# Designing an antibody Fv against McrB

The target is mitomycin resistance protein McrB from Streptomyces lavendulae.

Target sequence: MTSSDGSDLTTLVNVGRSVARYFERIGITEIAQLRDRDPVELYERMSAAFGQRLDPCLLDTVMSAVDQAEGLPARPWWHYTPERKRLLAGEGHDRAGGTAGEGTA

Starting heavy (HC) and light (LC) chains, each numbered sequentially: VH: QVQLVQSGAEVKKPGSSVKVSCKASGYTFDGYTMEWVRQAPGQGLEWMGIIYPWKDYTDYNQRFKGRVTITADESTSTAYMELSSLRSEDTAVYYCARGSPYSDGALDLWGQGTLVTVSS VL: DIVMTQTPLSLSVTPGQPASISCRSSQSLLDSNGINYLHWYLQKPGQSPQLLIYEASNRASGVPDRFSGSGSGTDFTLKISRVEAEDVGVYYCMQSEERPPTFGQGTKLEIK

Backbone model:
Amino acid sequence: MTSSDGSDLTTLVNVGRSVARYFERIGITEIAQLRDRDPVELYERMSAAFGQRLDPCLLDTVMSAVDQAEGLPARPWWHYTPERKRLLAGEGHDRAGGTAGEGTA
Amino acid sequence: QVQLVQSGAEVKKPGSSVKVSCKASGYTFDGYTMEWVRQAPGQGLEWMGIIYPWKDYTDYNQRFKGRVTITADESTSTAYMELSSLRSEDTAVYYCARGSPYSDGALDLWGQGTLVTVSS
Amino acid sequence: DIVMTQTPLSLSVTPGQPASISCRSSQSLLDSNGINYLHWYLQKPGQSPQLLIYEASNRASGVPDRFSGSGSGTDFTLKISRVEAEDVGVYYCMQSEERPPTFGQGTKLEIK
């Protein structure tokens, strides 16, 4: 039998060891587990698991990972920044807002 | 408990380089940005650059024309800023600061600062 | 680069009185989602800057409610409803709408 780590998350573009560790913390260890998932919900679970809100630019990476698991083209993480700002801006009106796109701002 | 602790003050000669360290504790280092800001004596604040530790990605203020290099070591929760080809006008306090999880570009946690003096 | 202009550059305030600091940017800091990327910091004597207000009007954790921020687009104001001795220092506005982020020149607050 091959190792259970044959579905290594780090084979996804934009997913390095740190991001894979964040997924693992919320029980996601295989690419198939990302299909049909809400990226914002995953990001919120990561933040809850670490007991603190993580940098919102991490959500850009989560959005990329979900798209790739669903068979969409790999894109740079910063490609997702405008949509991420839109998603978190709705939440920001009720509480603190998210971070900007590629890099600070 | 949550803090950024920087390396000690340095005195440098023109033309040399300085590398300032910034050690994070009390939070998940590679889940946040780390940025560098300097303040010349009696002057305001000037942004130098940023690192995204989870992406190993950096961006710099072009004013420094490639003289600044920012790195991070996740295993020690430490960021570094190196400034090369030092001049007297680089005399300043250098700060590391963590990006706010609540707002792009806001800096919610600052190191104590490192004085770098450049003199002949 | 976006130029940030603060007024006044210095003010001296009797304890218990209000203070107001203006910050103007050379370009709008308002994004398409209605968010102003304008932040305020206080640097107390001998200390590092500390975040007071983010996104124009949100108080950072632990910041007293006598501090408030307002404004949108290019004109922003920091208000202190009742100045206390611990409020002395230099106040900076900063924009993060566009790289590089830039700071105002600072406003020194003193007690008289």

Every structure and binding outcome here is computed rather than measured.

## Mutant 1

How does HC glutamate 35 to histidine stack up against the starting design?

Result: Ahead in predicted binding, so the change is kept. Neither side chain at this CDR-H1 position makes steady contact with McrB. The pose shifts, however, letting HC Thr33 hydrogen-bond to target Asp55 and LC Ile35 meet target Ala89, which suggests an indirect benefit.

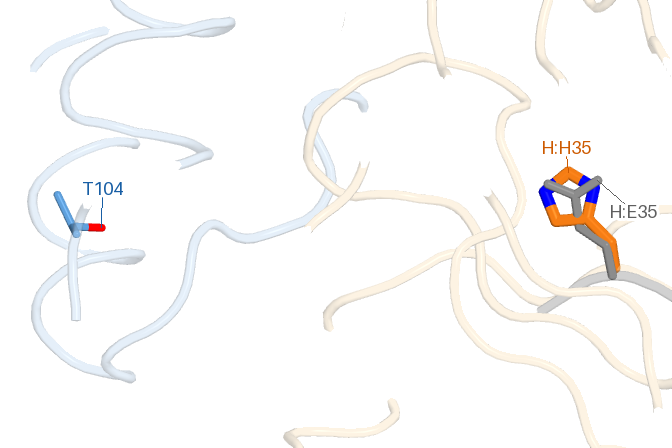
HC glutamate 35 to histidine with target Thr104, showing the old side chain in gray, the new in orange and the target in blue. Here and below, any dashes link polar atoms that lie close in one sampled model; the description keeps to bonds found in a majority of the models.

## Mutant 2

Are HC tryptophan 54 to phenylalanine and tyrosine 57 to histidine likely to harm binding?

Result: No, they are predicted to help, and both carry forward. In CDR-H2, the smaller Phe54 keeps target Asp55, Cys57 and Leu58 but loses Val19, while HC His57 stays against target Trp77. Neighboring HC Lys55 gains contacts with target Cys57 and Asp60, though the new HC Thr33 bond disappears. Smaller rings may let the loop settle better, but neither change is tested alone.

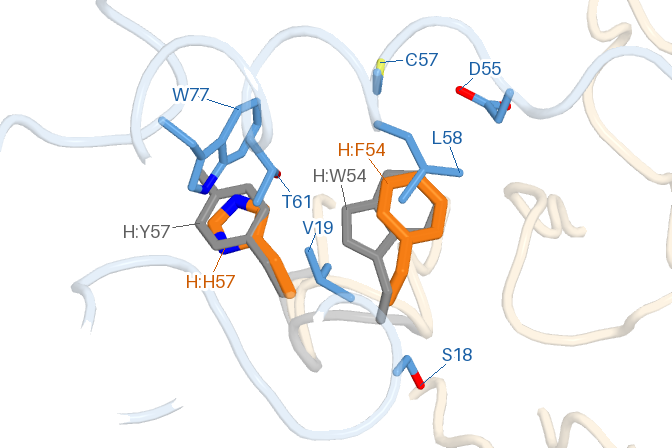
HC tryptophan 54 to phenylalanine and tyrosine 57 to histidine, with target Val19, Asp55, Cys57, Leu58 and Trp77.

## Mutant 3

Do HC lysine 55 to isoleucine, HC serine 100 to asparagine and LC tyrosine 37 to leucine give a stronger, weaker or unchanged binder?

Result: A far weaker one, by prediction. Isoleucine cannot keep the lysine's salt bridge to target Asp60. HC Ser100 in CDR-H3 and LC Tyr37 in CDR-L1 only graze McrB beforehand. The mutant cannot be placed reliably on the target, so contacts cannot identify the cause.

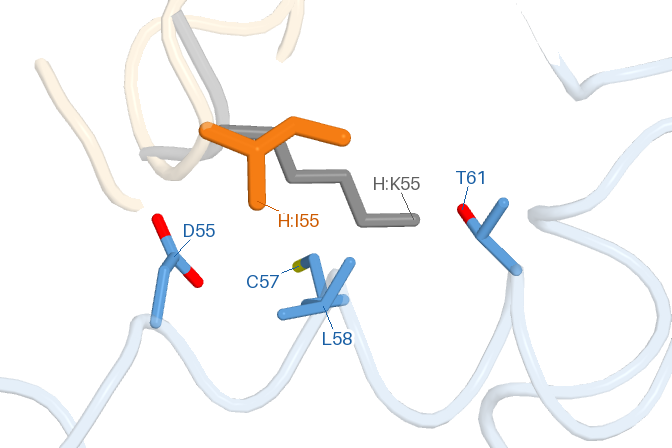
HC lysine 55 to isoleucine, with the old binder laid onto the new pose beside target Asp55, Cys57, Leu58 and Thr61.

## Mutant 4

Do HC lysine 55 to isoleucine, HC histidine 57 to serine and LC tyrosine 37 to leucine leave binding better or worse?

Result: Worse in the model, so mutant 2 remains the best design so far. HC Ile55 lies against target Thr61 and Trp77, HC Ser57 touches target Trp77 and Thr104, and LC Leu37 makes no lasting contact. The pose shifts, and HC Asp104 loses its salt bridge to target Arg84. That loss may matter, but no single change can be blamed.

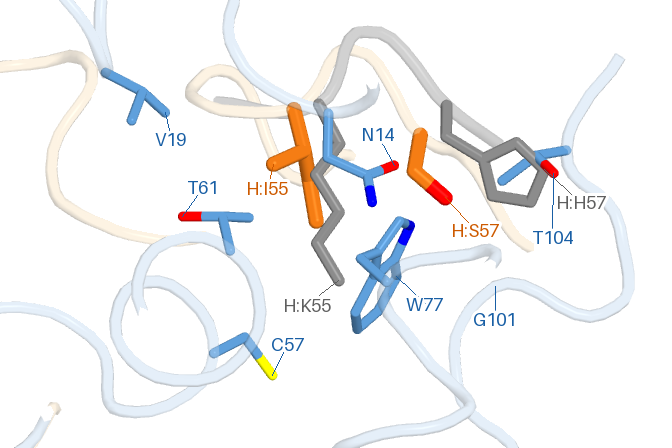
HC lysine 55 to isoleucine and histidine 57 to serine, with target Cys57, Thr61, Trp77 and Thr104.

## Mutant 5

Which way does binding move with HC threonine 28 to isoleucine, threonine 33 to serine and lysine 55 to isoleucine?

Result: Sharply upward in the prediction, and all three are kept. In CDR-H1, Ile28 retains target Phe50 and adds Gln52, while HC Ser33 adds a side-chain hydrogen bond to target Asp55. HC Ile55 gives up target Cys57 and Asp60 for Thr61, keeping Trp77, and HC His57 reaches target Trp78. Better nonpolar packing plausibly contributes, although the changes share the credit.

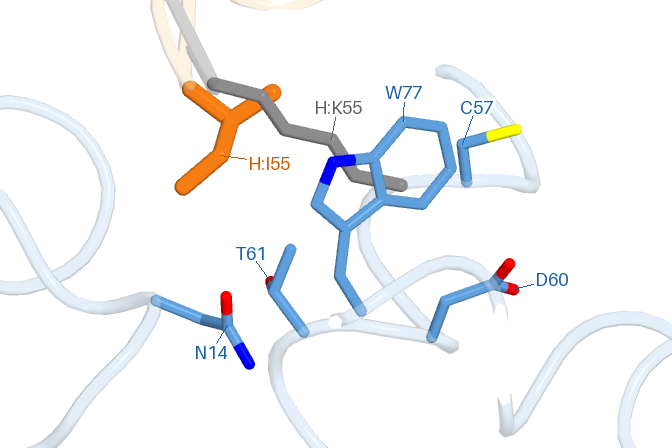
HC lysine 55 to isoleucine, with target Cys57, Asp60, Thr61 and Trp77.

## Mutant 6

Is binding up, down or flat after HC serine 33 to alanine, HC isoleucine 55 to leucine and LC glutamate 97 to leucine?

Result: Flat, as computed, so mutant 5 stays. HC Ala33 holds target Asp55 through its backbone alone, suggesting the hydroxyl is dispensable. HC Leu55 covers target Thr61 and Trp77 as isoleucine does. LC position 97, in CDR-L3, has no steady contact either way.

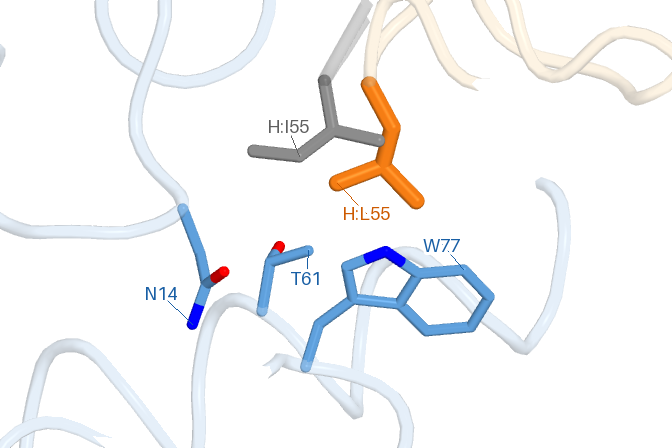
HC isoleucine 55 to leucine, with target Asn14, Thr61 and Trp77.

## Mutant 7

How does HC tyrosine 27 to threonine compare with the best design so far?

Result: Roughly level in predicted binding, and not kept. This CDR-H1 tyrosine only brushes target Gln52, whereas threonine hydrogen-bonds to it. HC Ile28 and Tyr32 stop packing against that glutamine, so gains and losses may cancel.

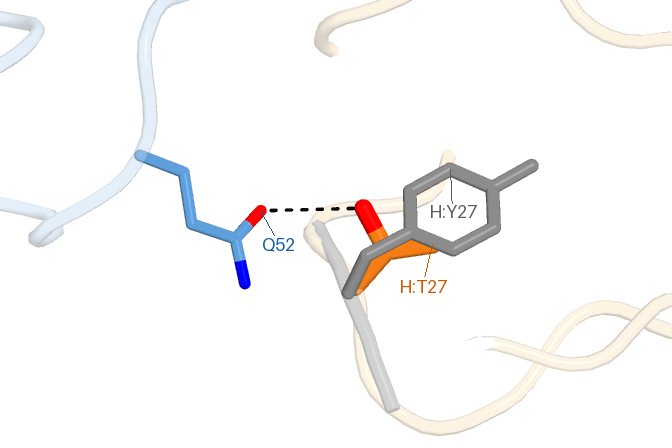
HC tyrosine 27 to threonine, with target Gln52.

## Mutant 8

Is HC serine 33 to threonine likely to be harmful?

Result: No, it is predicted to be neutral, and serine stays. Threonine loses the hydrogen bonds to target Asp55, while LC Tyr54 and Glu55 gain bonds to target His93. This reversal suggests that mutant 5 owes more to HC Ile28, Ile55 or both.

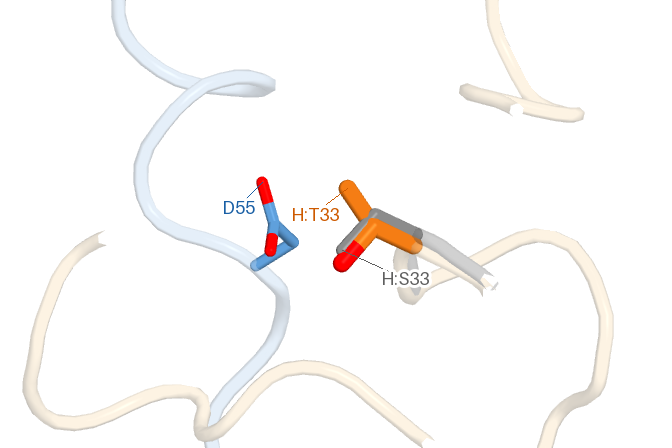
HC serine 33 to threonine, with target Asp55.

## Mutant 9

Does HC aspartate 104 to serine make a stronger, weaker or unchanged binder?

Result: A much weaker predicted binder, which is dropped. This CDR-H3 aspartate forms a salt bridge with target Arg84 and rests against Lys85. Serine offers only a hydrogen bond to Arg84, and LC Asn33 loses target Arg86. This isolated change suggests that the basic patch favors a negative partner.

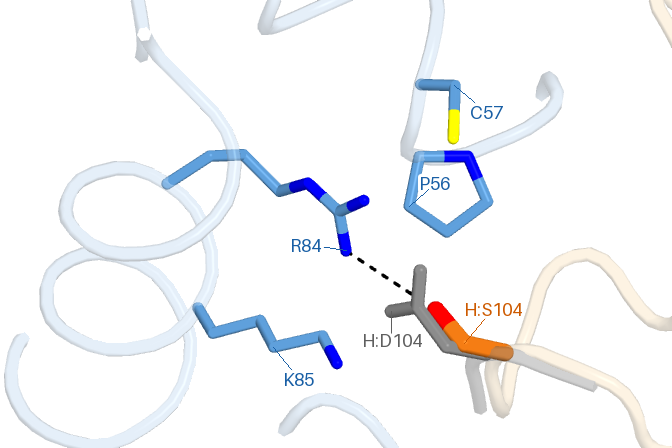
HC aspartate 104 to serine, with target Arg84 and Lys85.

## Mutant 10

Is binding better or worse with HC isoleucine 28 to tyrosine and aspartate 104 to tyrosine?

Result: Far worse in the model. HC Tyr28 keeps target Phe50 and reaches Arg21 and Tyr22, but leaves Gln52. HC Tyr104 lies against target Cys57 and Lys85 without a salt bridge. The missing charge is a likely cause, though HC Tyr32 also loses packing with target Arg53 and Leu54.

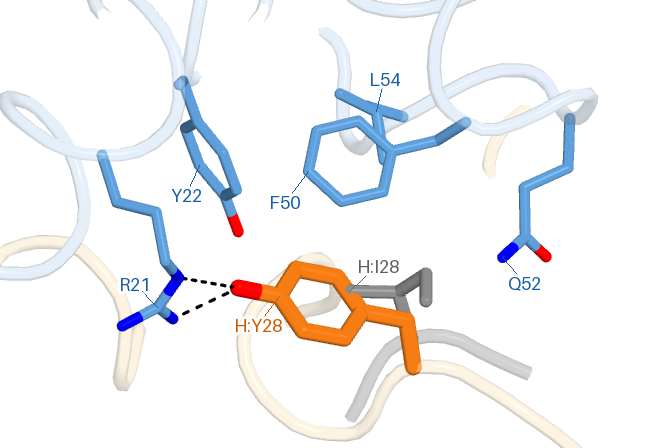
HC isoleucine 28 to tyrosine, with target Arg21, Tyr22, Phe50 and Gln52.

## Mutant 11

In which direction does HC proline 101 to tyrosine move binding?

Result: Steeply downward, by prediction. Tyrosine still touches target Arg53, but this CDR-H3 position loses its backbone hydrogen bond to it. HC Tyr32 also loses packing along target Gln52 to Leu54. Proline's compact, rigid ring may support both binder loops.

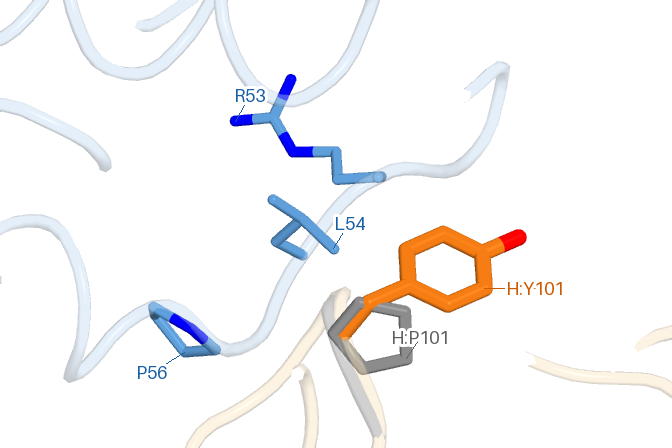
HC proline 101 to tyrosine, with target Arg53, Leu54 and Pro56.

## Mutant 12

Up, down or flat: binding after HC tyrosine 32 to serine and aspartate 104 to tyrosine?

Result: Far down, as modelled. HC Tyr32 in CDR-H1 lies along target Gln52 to Leu54 and hydrogen-bonds there, whereas the small serine hardly reaches that loop. HC Tyr104 contacts target Cys57, Arg84 and Lys85 but carries no charge. Both losses probably contribute, in unknown shares.

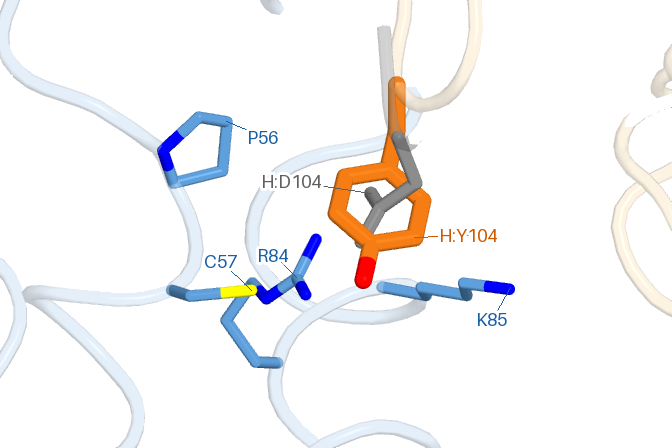
HC aspartate 104 to tyrosine, with target Cys57, Arg84 and Lys85.

## Mutant 13

How do HC proline 53 to glutamine and aspartate 104 to glutamate fare against the best design so far?

Result: Slightly behind in predicted binding. HC Glu104 forms salt bridges with target Arg84 and Lys85, and the retained charge may explain the mild cost. HC Gln53 in CDR-H2 skims target Ser18, where proline has no steady contact. Elsewhere, HC Ile28 and Tyr32 lose hydrogen bonds to target Gln52.

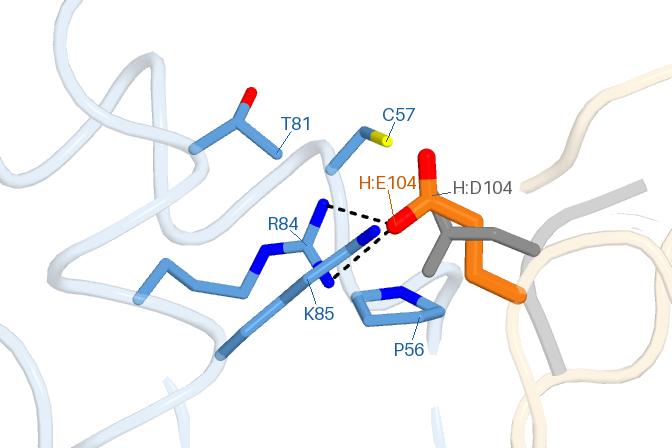
HC aspartate 104 to glutamate, with target Thr81, Arg84 and Lys85.

## Mutant 14

Are HC tyrosine 27 to serine, isoleucine 55 to histidine and serine 100 to valine likely to harm binding?

Result: Yes, the predicted harm is large. HC positions 27 and 100 remain marginal contacts. HC His55 hydrogen-bonds to target Thr61 and Trp77 but loses packing against Thr61. HC Asp30 also loses its bonds to target Ser18 and Arg21. The new polar contacts apparently cannot compensate, though the responsible change is unclear.

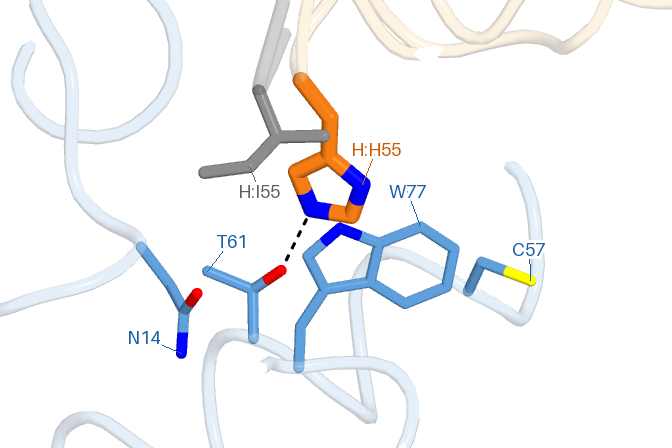
HC isoleucine 55 to histidine, with target Thr61 and Trp77.

## Mutant 15

Where does HC tyrosine 52 to phenylalanine belong: stronger, weaker or unchanged?

Result: Essentially unchanged in computed binding, so tyrosine stays. Either ring at this CDR-H2 position sits against target Cys57 and Trp77, suggesting that the hydroxyl adds little.

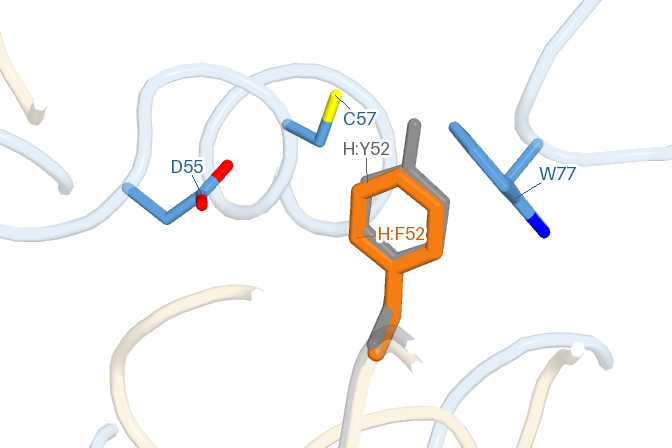
HC tyrosine 52 to phenylalanine, with target Asp55, Cys57 and Trp77.

## Mutant 16

Do HC tyrosine 32 to glutamine, serine 33 to lysine and histidine 57 to valine leave binding better or worse?

Result: Worse, by prediction. HC Lys33 gains a salt bridge to target Asp55. However, HC Gln32 retains only the bond to the backbone of target Arg53, and HC Val57 keeps target Trp77 but loses Trp78. The lost ring packing may outweigh the new charge pair.

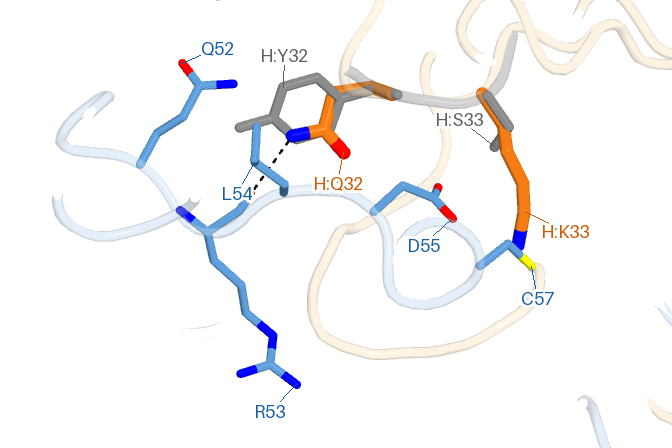
HC tyrosine 32 to glutamine and serine 33 to lysine, with target Gln52, Arg53, Leu54 and Asp55.

## What the predictions favor

Mutant 5 is the best design overall, predicted to bind far better than the start. It carries HC Ile28, Ser33, His35, Phe54, Ile55 and His57, with LC unchanged.

Final sequence: VH: QVQLVQSGAEVKKPGSSVKVSCKASGYIFDGYSMHWVRQAPGQGLEWMGIIYPFIDHTDYNQRFKGRVTITADESTSTAYMELSSLRSEDTAVYYCARGSPYSDGALDLWGQGTLVTVSS VL: DIVMTQTPLSLSVTPGQPASISCRSSQSLLDSNGINYLHWYLQKPGQSPQLLIYEASNRASGVPDRFSGSGSGTDFTLKISRVEAEDVGVYYCMQSEERPPTFGQGTKLEIK

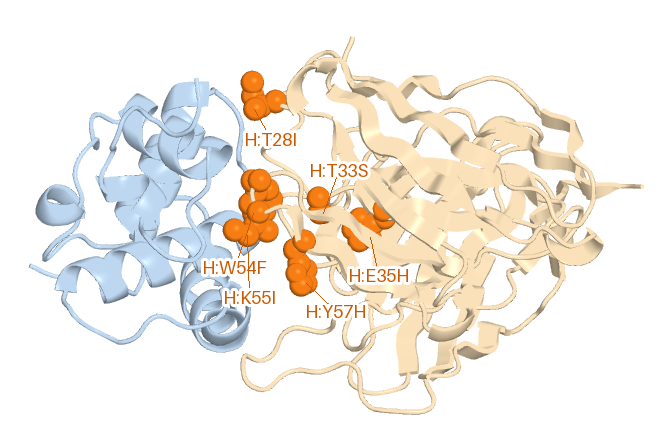
The final complex, with the target pale blue, the binder pale orange and side chains that differ from the start as orange spheres.

The modelled interface rests mainly on HC, with LC Asn33 and Tyr37 touching target Lys85, Arg86 and Ala89. The predictions favor an acid at HC 104 facing target Arg84, and proline at HC 101 beside target Arg53. Less directly, they support HC Tyr32 along target Gln52 to Leu54, and HC Asp30 near target Arg21.

They also favor aliphatic side chains at HC 28, against target Phe50, and HC 55, against target Thr61 and Trp77. Single aromatic rings suit HC 52, 54 and 57, and histidine at HC 35 seems to help indirectly. HC 27 tolerates threonine, and HC 33 accepts small residues. The predictions argue against neutralizing HC 104, putting a bulky ring at HC 101 or removing the ring at HC 32, even when new hydrogen bonds appear elsewhere.